# Mutating a minibinder against a cnidarian CDGSH protein

The starting design was a 76-residue minibinder modelled against an iron-binding zinc finger CDGSH type domain-containing protein from Cnidaria, possibly just one domain of it. All structures and binding effects here are computed predictions, not experimental findings.

Target sequence: MKVFHYCDATVIAAKEPFQVELVEGKKYSWCKCGLSKKQPFCDGRHKVTQIKPVRFVAEVTSSEIFLCGCKQTGSPPFCDGTHATEKVQCANL

Starting binder: GPPLTITVELPVIPRGRFYFNIRINGRLLSFGIPKKRFKKRYPIRFTFRKRRITVILRRRRGRPELERVIAEPIPQ

A model of the two together, with the target as the first chain:
Amino acid sequence: MKVFHYCDATVIAAKEPFQVELVEGKKYSWCKCGLSKKQPFCDGRHKVTQIKPVRFVAEVTSSEIFLCGCKQTGSPPFCDGTHATEKVQCANL
Amino acid sequence: GPPLTITVELPVIPRGRFYFNIRINGRLLSFGIPKKRFKKRYPIRFTFRKRRITVILRRRRGRPELERVIAEPIPQ
Repeated sequence: MKVFHYCDATVIAAKEPFQVELVEGKKYSWCKCGLSKKQPFCDGRHKVTQIKPVRFVAEVTSSEIFLCGCKQTGSPPFCDGTHATEKVQCANL
Repeated sequence: GPPLTITVELPVIPRGRFYFNIRINGRLLSFGIPKKRFKKRYPIRFTFRKRRITVILRRRRGRPELERVIAEPIPQ
């Protein structure tokens, strides 16, 4: 029997969240793994990991929405302030 | 439709921006406000289910706080 440890080692892509425009009703894919070159959104690079993007339908229309850049949020894909912790701010990247 | 519940959480303030979390029917959203644009009051505006929502934040002694929430129907 094999014991799988699901790899939860996301890469911190940024120490601050990303400002985005969301349009209510549109679908988006947030990069969870941290490897996308089109942050904060998925560009397919997650396929080299076991970490899938978070797909969501926007519930509001705004250009002042901030999505997590550190990939450590407790409320993916939205910033919850986790980026401001010492662990994220002192990370080597 | 269901009642609209809006809660504004205290900001996390890394360099250059205040970040505010707003919960709409339990769902967390994060808005950022440049410090240079937030002198005394700042309106956060968005639309939700055919309503225009304005959340007015105020700074008192450097502390952001909720002043008022306005929800207006969008015609049609």

The binder sat with two strands against the target, forming backbone hydrogen bonds from its S30 to target F66 and from its T47 to target T61. Binder L29, F46 and F48 gathered around target V60, while binder F31 lay against target E64 and I65. Binder Y19 met target P17, F66 and H83, and binder R27 formed a salt bridge with target E59. Every mutation below was made in the binder.

## Step 1

Changing G to T at position 32 and K to V at position 35 weakened predicted affinity. Binder G32 had grazed target E64 and F66, while loop residue K35 had no steady contact. Threonine may have needed more room than glycine, but the variant could not be placed reliably, leaving the cause open.

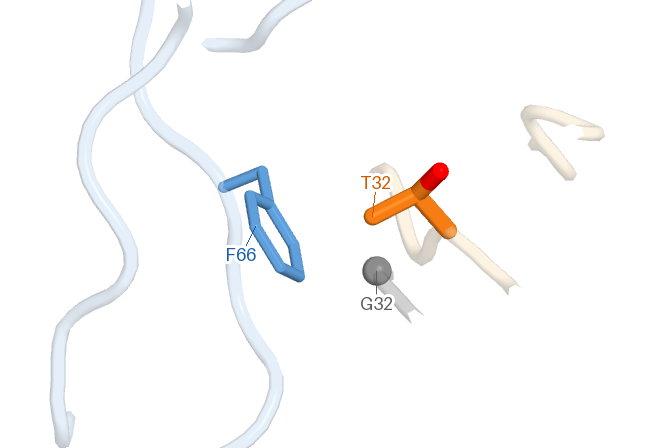
G to T at position 32 beside target F66, with the old residue gray, the new one orange and the target blue. These views use one predicted model apiece and draw its polar contacts as dashes; the text goes by what most predictions agree on, which may be fewer bonds.

## Step 2

Carrying G to D at position 32, T to R at position 47 and R to V at position 49, the binder formed a weaker predicted interaction than the running best. Binder T47 and R49 had made backbone hydrogen bonds with target T61 and E24. The new pose was uncertain, though an aspartate near target E64 could have caused repulsion.

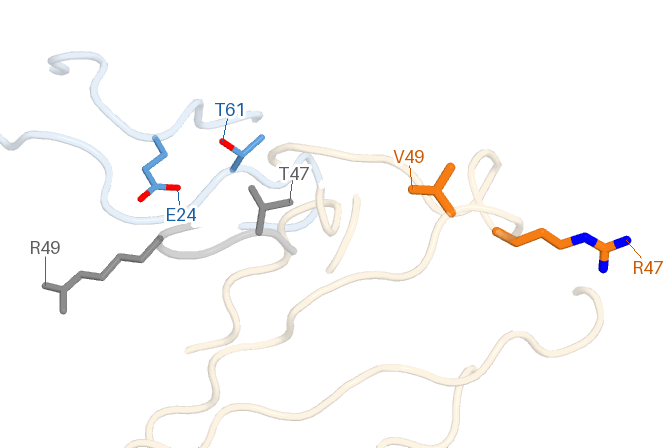
T to R at position 47 and R to V at position 49, overlaid on the earlier pose near target E24 and T61.

## Step 3

Once N to E at position 21, R to Y at position 27 and S to F at position 30 were introduced, the modelled interaction weakened. No dependable pose emerged. Tyrosine could not retain the salt bridge to target E59, glutamate put negative charge where binder N21 had brushed target D80, and phenylalanine may have crowded target C79.

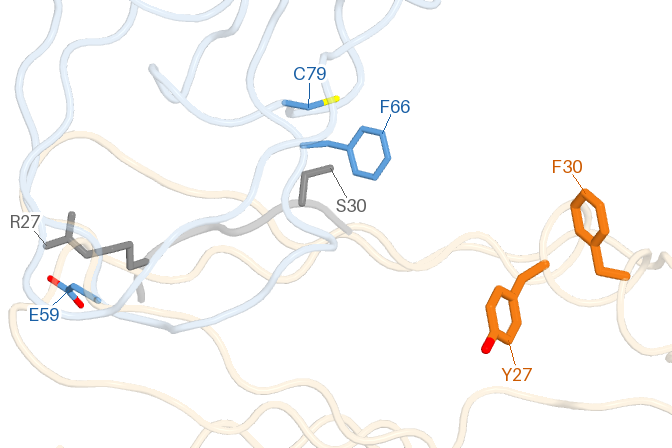
S to F at position 30 and R to Y at position 27, overlaid on the earlier pose near target E59, F66 and C79.

## Step 4

In the variant with S to N at position 30, F to V at position 31 and T to R at position 47, predicted recognition was poorer. Its placement was unresolved. All three sites lay on the contacting strands, and valine perhaps covered target E64 and I65 less well than the aromatic ring had.

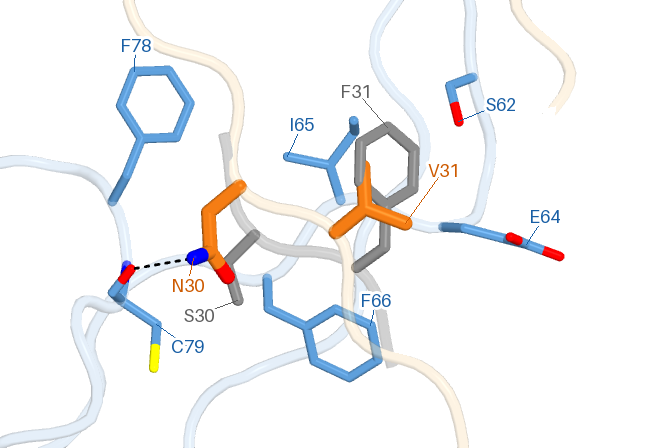
S to N at position 30 and F to V at position 31, with target E64, I65, F66 and C79.

## Step 5

The variant with L to I at position 28 and T to R at position 47 was predicted to bind about as strongly as the running best, which stayed unchanged. Binder L28 had only skimmed target S75 and F78, and binder T47 had bonded through its backbone. Both sites might therefore tolerate other side chains, although no reliable pose confirmed this.

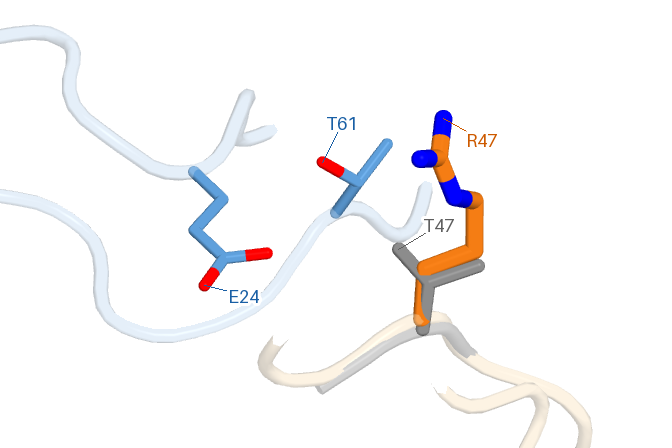
T to R at position 47, with target E24 and T61.

## Step 6

Changing Y to L at position 19, L to T at position 28 and R to K at position 49 lowered predicted affinity. Binder Y19 had rested against target P17, F66 and H83, all ring-bearing residues. Leucine may have matched that surface less well, but the new contacts could not be established.

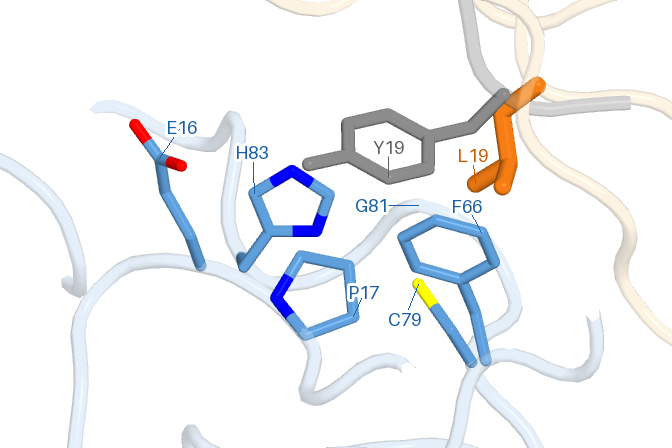
Y to L at position 19, with target P17, F66 and H83.

## Step 7

Carrying S to Y at position 30, G to W at position 32 and F to N at position 48, the binder formed a weaker computed interaction. Its pose was unsettled. Large rings replaced small residues beside target F66, possibly obstructing strand pairing, while polar asparagine was a less natural partner for target V60.

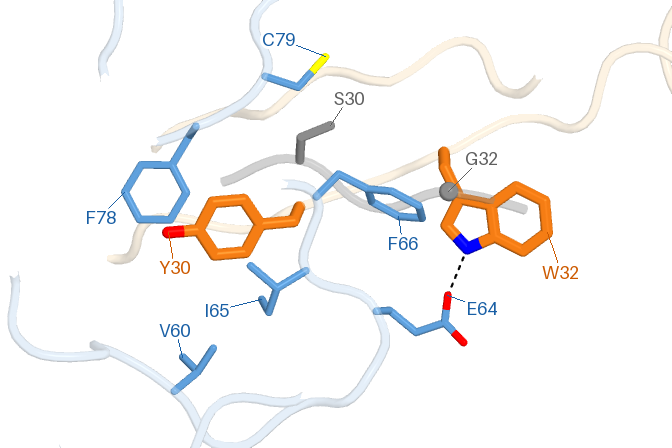
S to Y at position 30 and G to W at position 32, with target E64, F66 and C79.

## Step 8

Once F to W at position 18 and S to A at position 30 were introduced, the predicted interaction strengthened greatly, and this became the running best. Binder A30 kept the backbone bond to target F66 and the contact with target C79, and now also nestled against F66. A methyl group plausibly suited this nonpolar spot better than serine's hydroxyl. Position 18 had no steady contact before or after, but an indirect contribution could not be excluded.

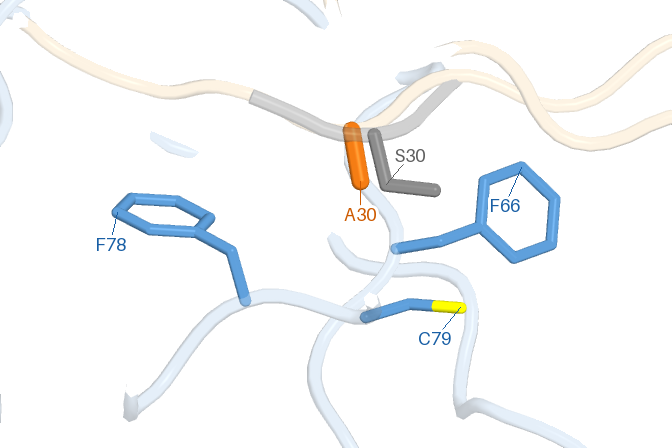
S to A at position 30, with target F66, F78 and C79.

## Step 9

In the variant with I to E at position 13 and K to S at position 36, predicted recognition was far poorer. Binder I13 had only brushed target A84, binder K36 had no stable contact, and the variant lacked a trustworthy pose. The contacts did not explain so large a loss.

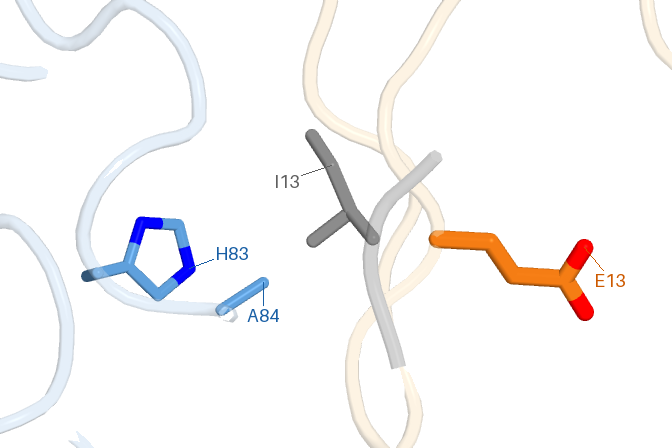
I to E at position 13, with target H83 and A84.

## Step 10

The variant with L to W at position 28, F to N at position 31 and F to H at position 46 was expected to bind far less strongly. In the running best, these sites lay against target S75 and F78, E64 and I65, and V60, respectively. Making both phenylalanines more polar probably sacrificed hydrophobic contact, though the new arrangement was uncertain.

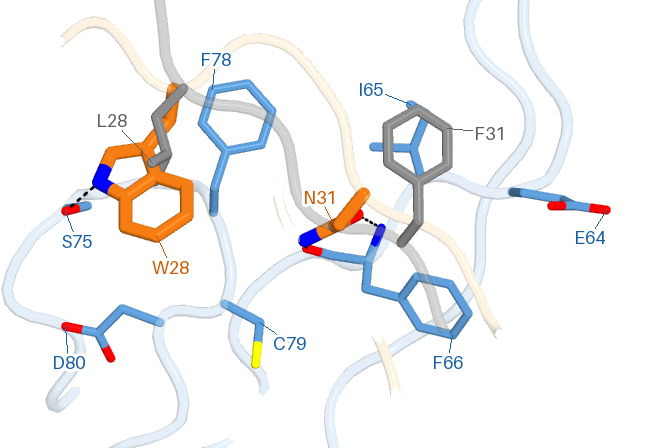
F to N at position 31 and L to W at position 28, with target E64, I65, S75 and F78.

## Step 11

Changing A to M at position 30 and F to D at position 48 sharply weakened predicted affinity. No clear pose resulted. Methionine may have overfilled alanine's space by target F66 and C79, and burying aspartate against target V60 would be costly because charged groups prefer water.

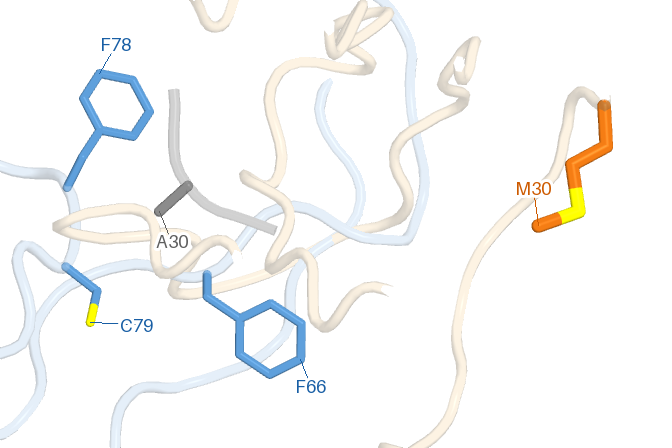
A to M at position 30, overlaid on the earlier pose near target F66, F78 and C79.

## Step 12

Carrying I to V at position 13, R to F at position 15 and F to R at position 31, the binder formed a far weaker predicted interaction. Binder I13 and R15 had made only glancing contacts, with target A84 and Q89. Replacing the ring beside target I65 with a charge was thus a plausible cause, unconfirmed without a reliable pose.

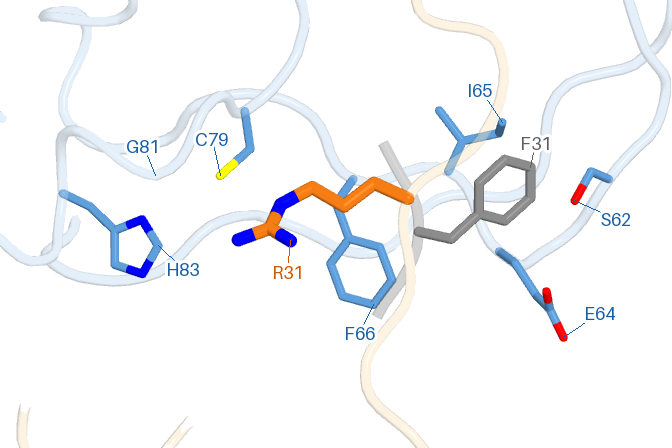
F to R at position 31, with target E64, I65 and F66.

## Step 13

Once P to S at position 14, K to S at position 36 and T to I at position 54 were introduced, the modelled interaction strengthened greatly, and all three joined the running best. Binder P14 had lacked steady contact, whereas S14 hydrogen-bonded to target E16. Unlike proline, serine can donate hydrogen bonds, which may explain the gain. Neighbouring binder R15 formed a salt bridge with E16, although it also came near the positive target K15.

Positions 36 and 54 made no steady contact before or after, and their share was unknown. Still, the presence of S36 here suggested that E13 had been the liability in step 9.

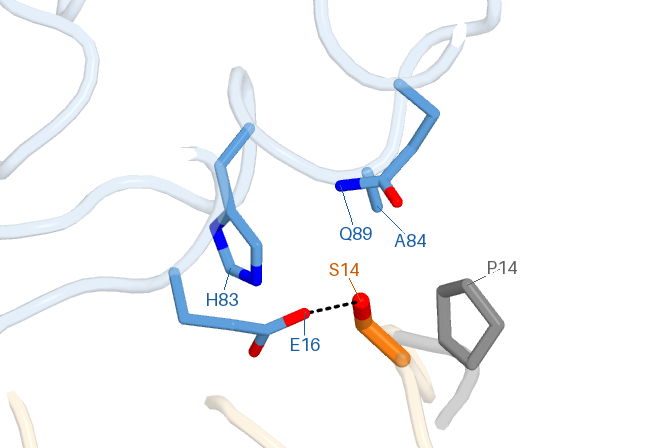
P to S at position 14, with target E16, H83, A84 and Q89.

## Step 14

In the variant with R to Y at position 15, Y to V at position 19 and T to L at position 47, predicted recognition was much poorer. Binder Y15 still touched target E16 but lost the salt bridge and a hydrogen bond to target Q89. Binder V19 retained target F66 and C79 but no longer reached P17 or H83, or bonded to E16. Added contacts, including binder L47 against target T61 and binder S14 with target H83, apparently could not compensate.

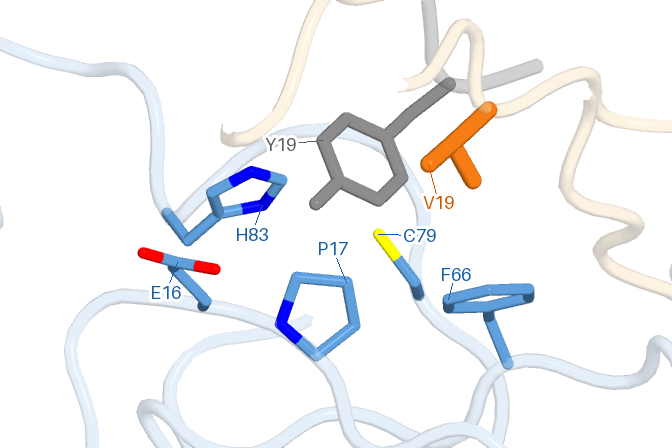
Y to V at position 19, with target E16, P17, F66, C79 and H83.

## Step 15

The variant with S to V at position 14 and Y to L at position 19 was predicted to bind far less strongly. Both sites lost their hydrogen bonds to target E16. Binder V14 leaned on target E16 and H83, while binder L19 kept only target P17 and F66. Despite a new backbone bond from binder G32 to target E64, nonpolar contact seemed a poor substitute for donors around a carboxylate.

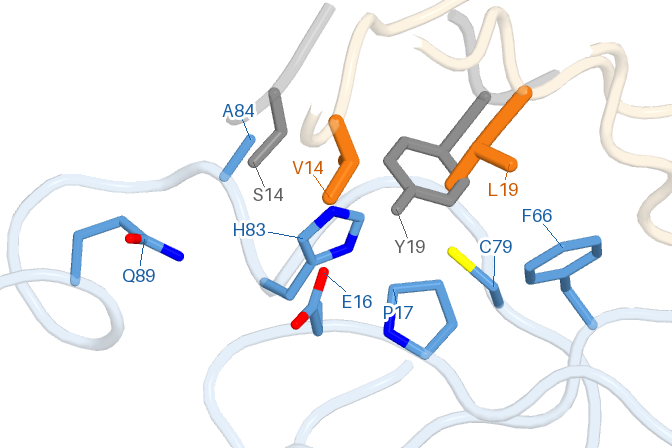
Y to L at position 19 and S to V at position 14, with target E16, P17, F66 and H83.

## Step 16

Changing S to P at position 14, W to F at position 18 and A to S at position 30 greatly reduced predicted affinity. These reversions removed the contacts that binder S14 and R15 had made with target E16. Binder S30 kept its backbone bond but lost alanine's snug fit against target F66 and F78, while position 18 still lacked steady contact. This supported the readings of steps 8 and 13 without isolating any mutation.

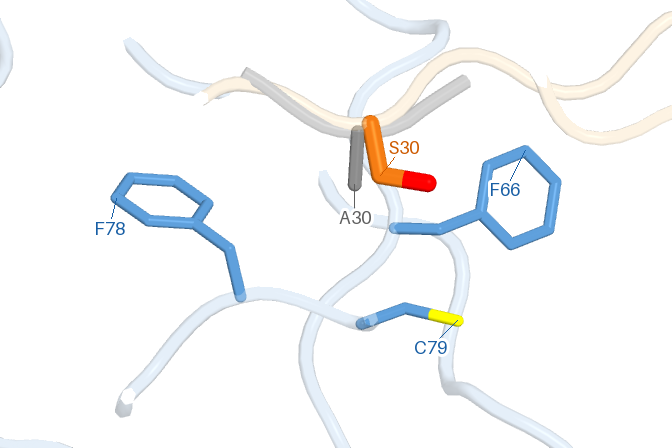
A to S at position 30, with target F66, F78 and C79.

## Step 17

Carrying V to N at position 12, R to Y at position 15 and F to K at position 48, the binder formed a far weaker computed interaction. Binder V12 had only grazed target G81 and A84. The pose was indeterminate, but losing the salt bridge to target E16 and putting a charge beside target V60 were both plausible costs.

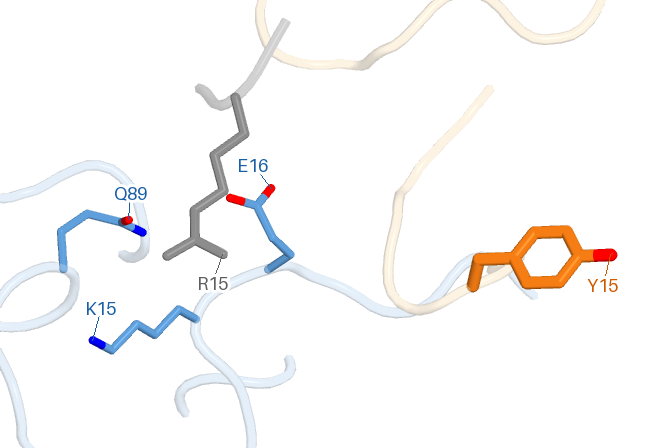
R to Y at position 15, overlaid on the earlier pose near target K15, E16 and Q89.

## The final design and what the target wants

The overall best came from step 13 and was predicted to bind far better than the start, with a confidently modelled interface. It carried P to S at position 14, F to W at position 18, S to A at position 30, K to S at position 36 and T to I at position 54.

Final binder: GPPLTITVELPVISRGRWYFNIRINGRLLAFGIPKSRFKKRYPIRFTFRKRRIIVILRRRRGRPELERVIAEPIPQ

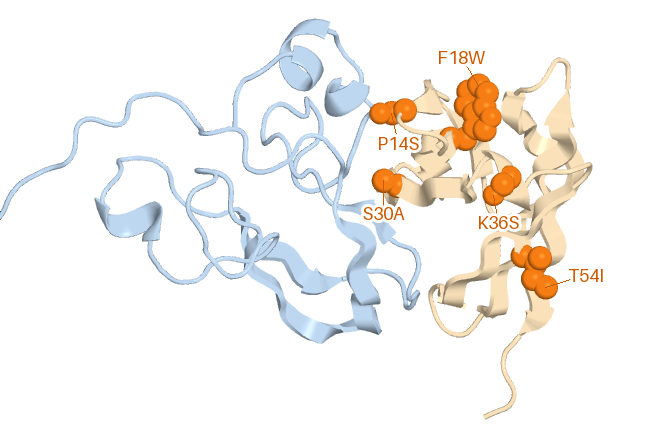
The final complex, with the target pale blue, the binder pale orange and side chains that differ from the start as orange spheres.

Because mutations always came in groups, the preferences at individual positions are inferences. The predictions favored backbone pairing from binder positions 30 and 47 to target F66 and T61, with a small nonpolar alanine at 30. They favored hydrophobic cover for target I65 and V60, supplied by binder F31, F46 and F48 alongside the untested L29. Around target E16, they favored hydrogen-bond donors on the binder: serine at 14, positively charged arginine at 15, and tyrosine at 19, whose ring also met target P17, F66 and H83. Binder R27 supplied a complementary charge for target E59.

The predictions argued against variants with bulky residues at binder position 30, replacements for glycine at 32, glutamate at 13, polar or charged residues at 31, 46 or 48, or smaller aliphatic residues in place of Y19.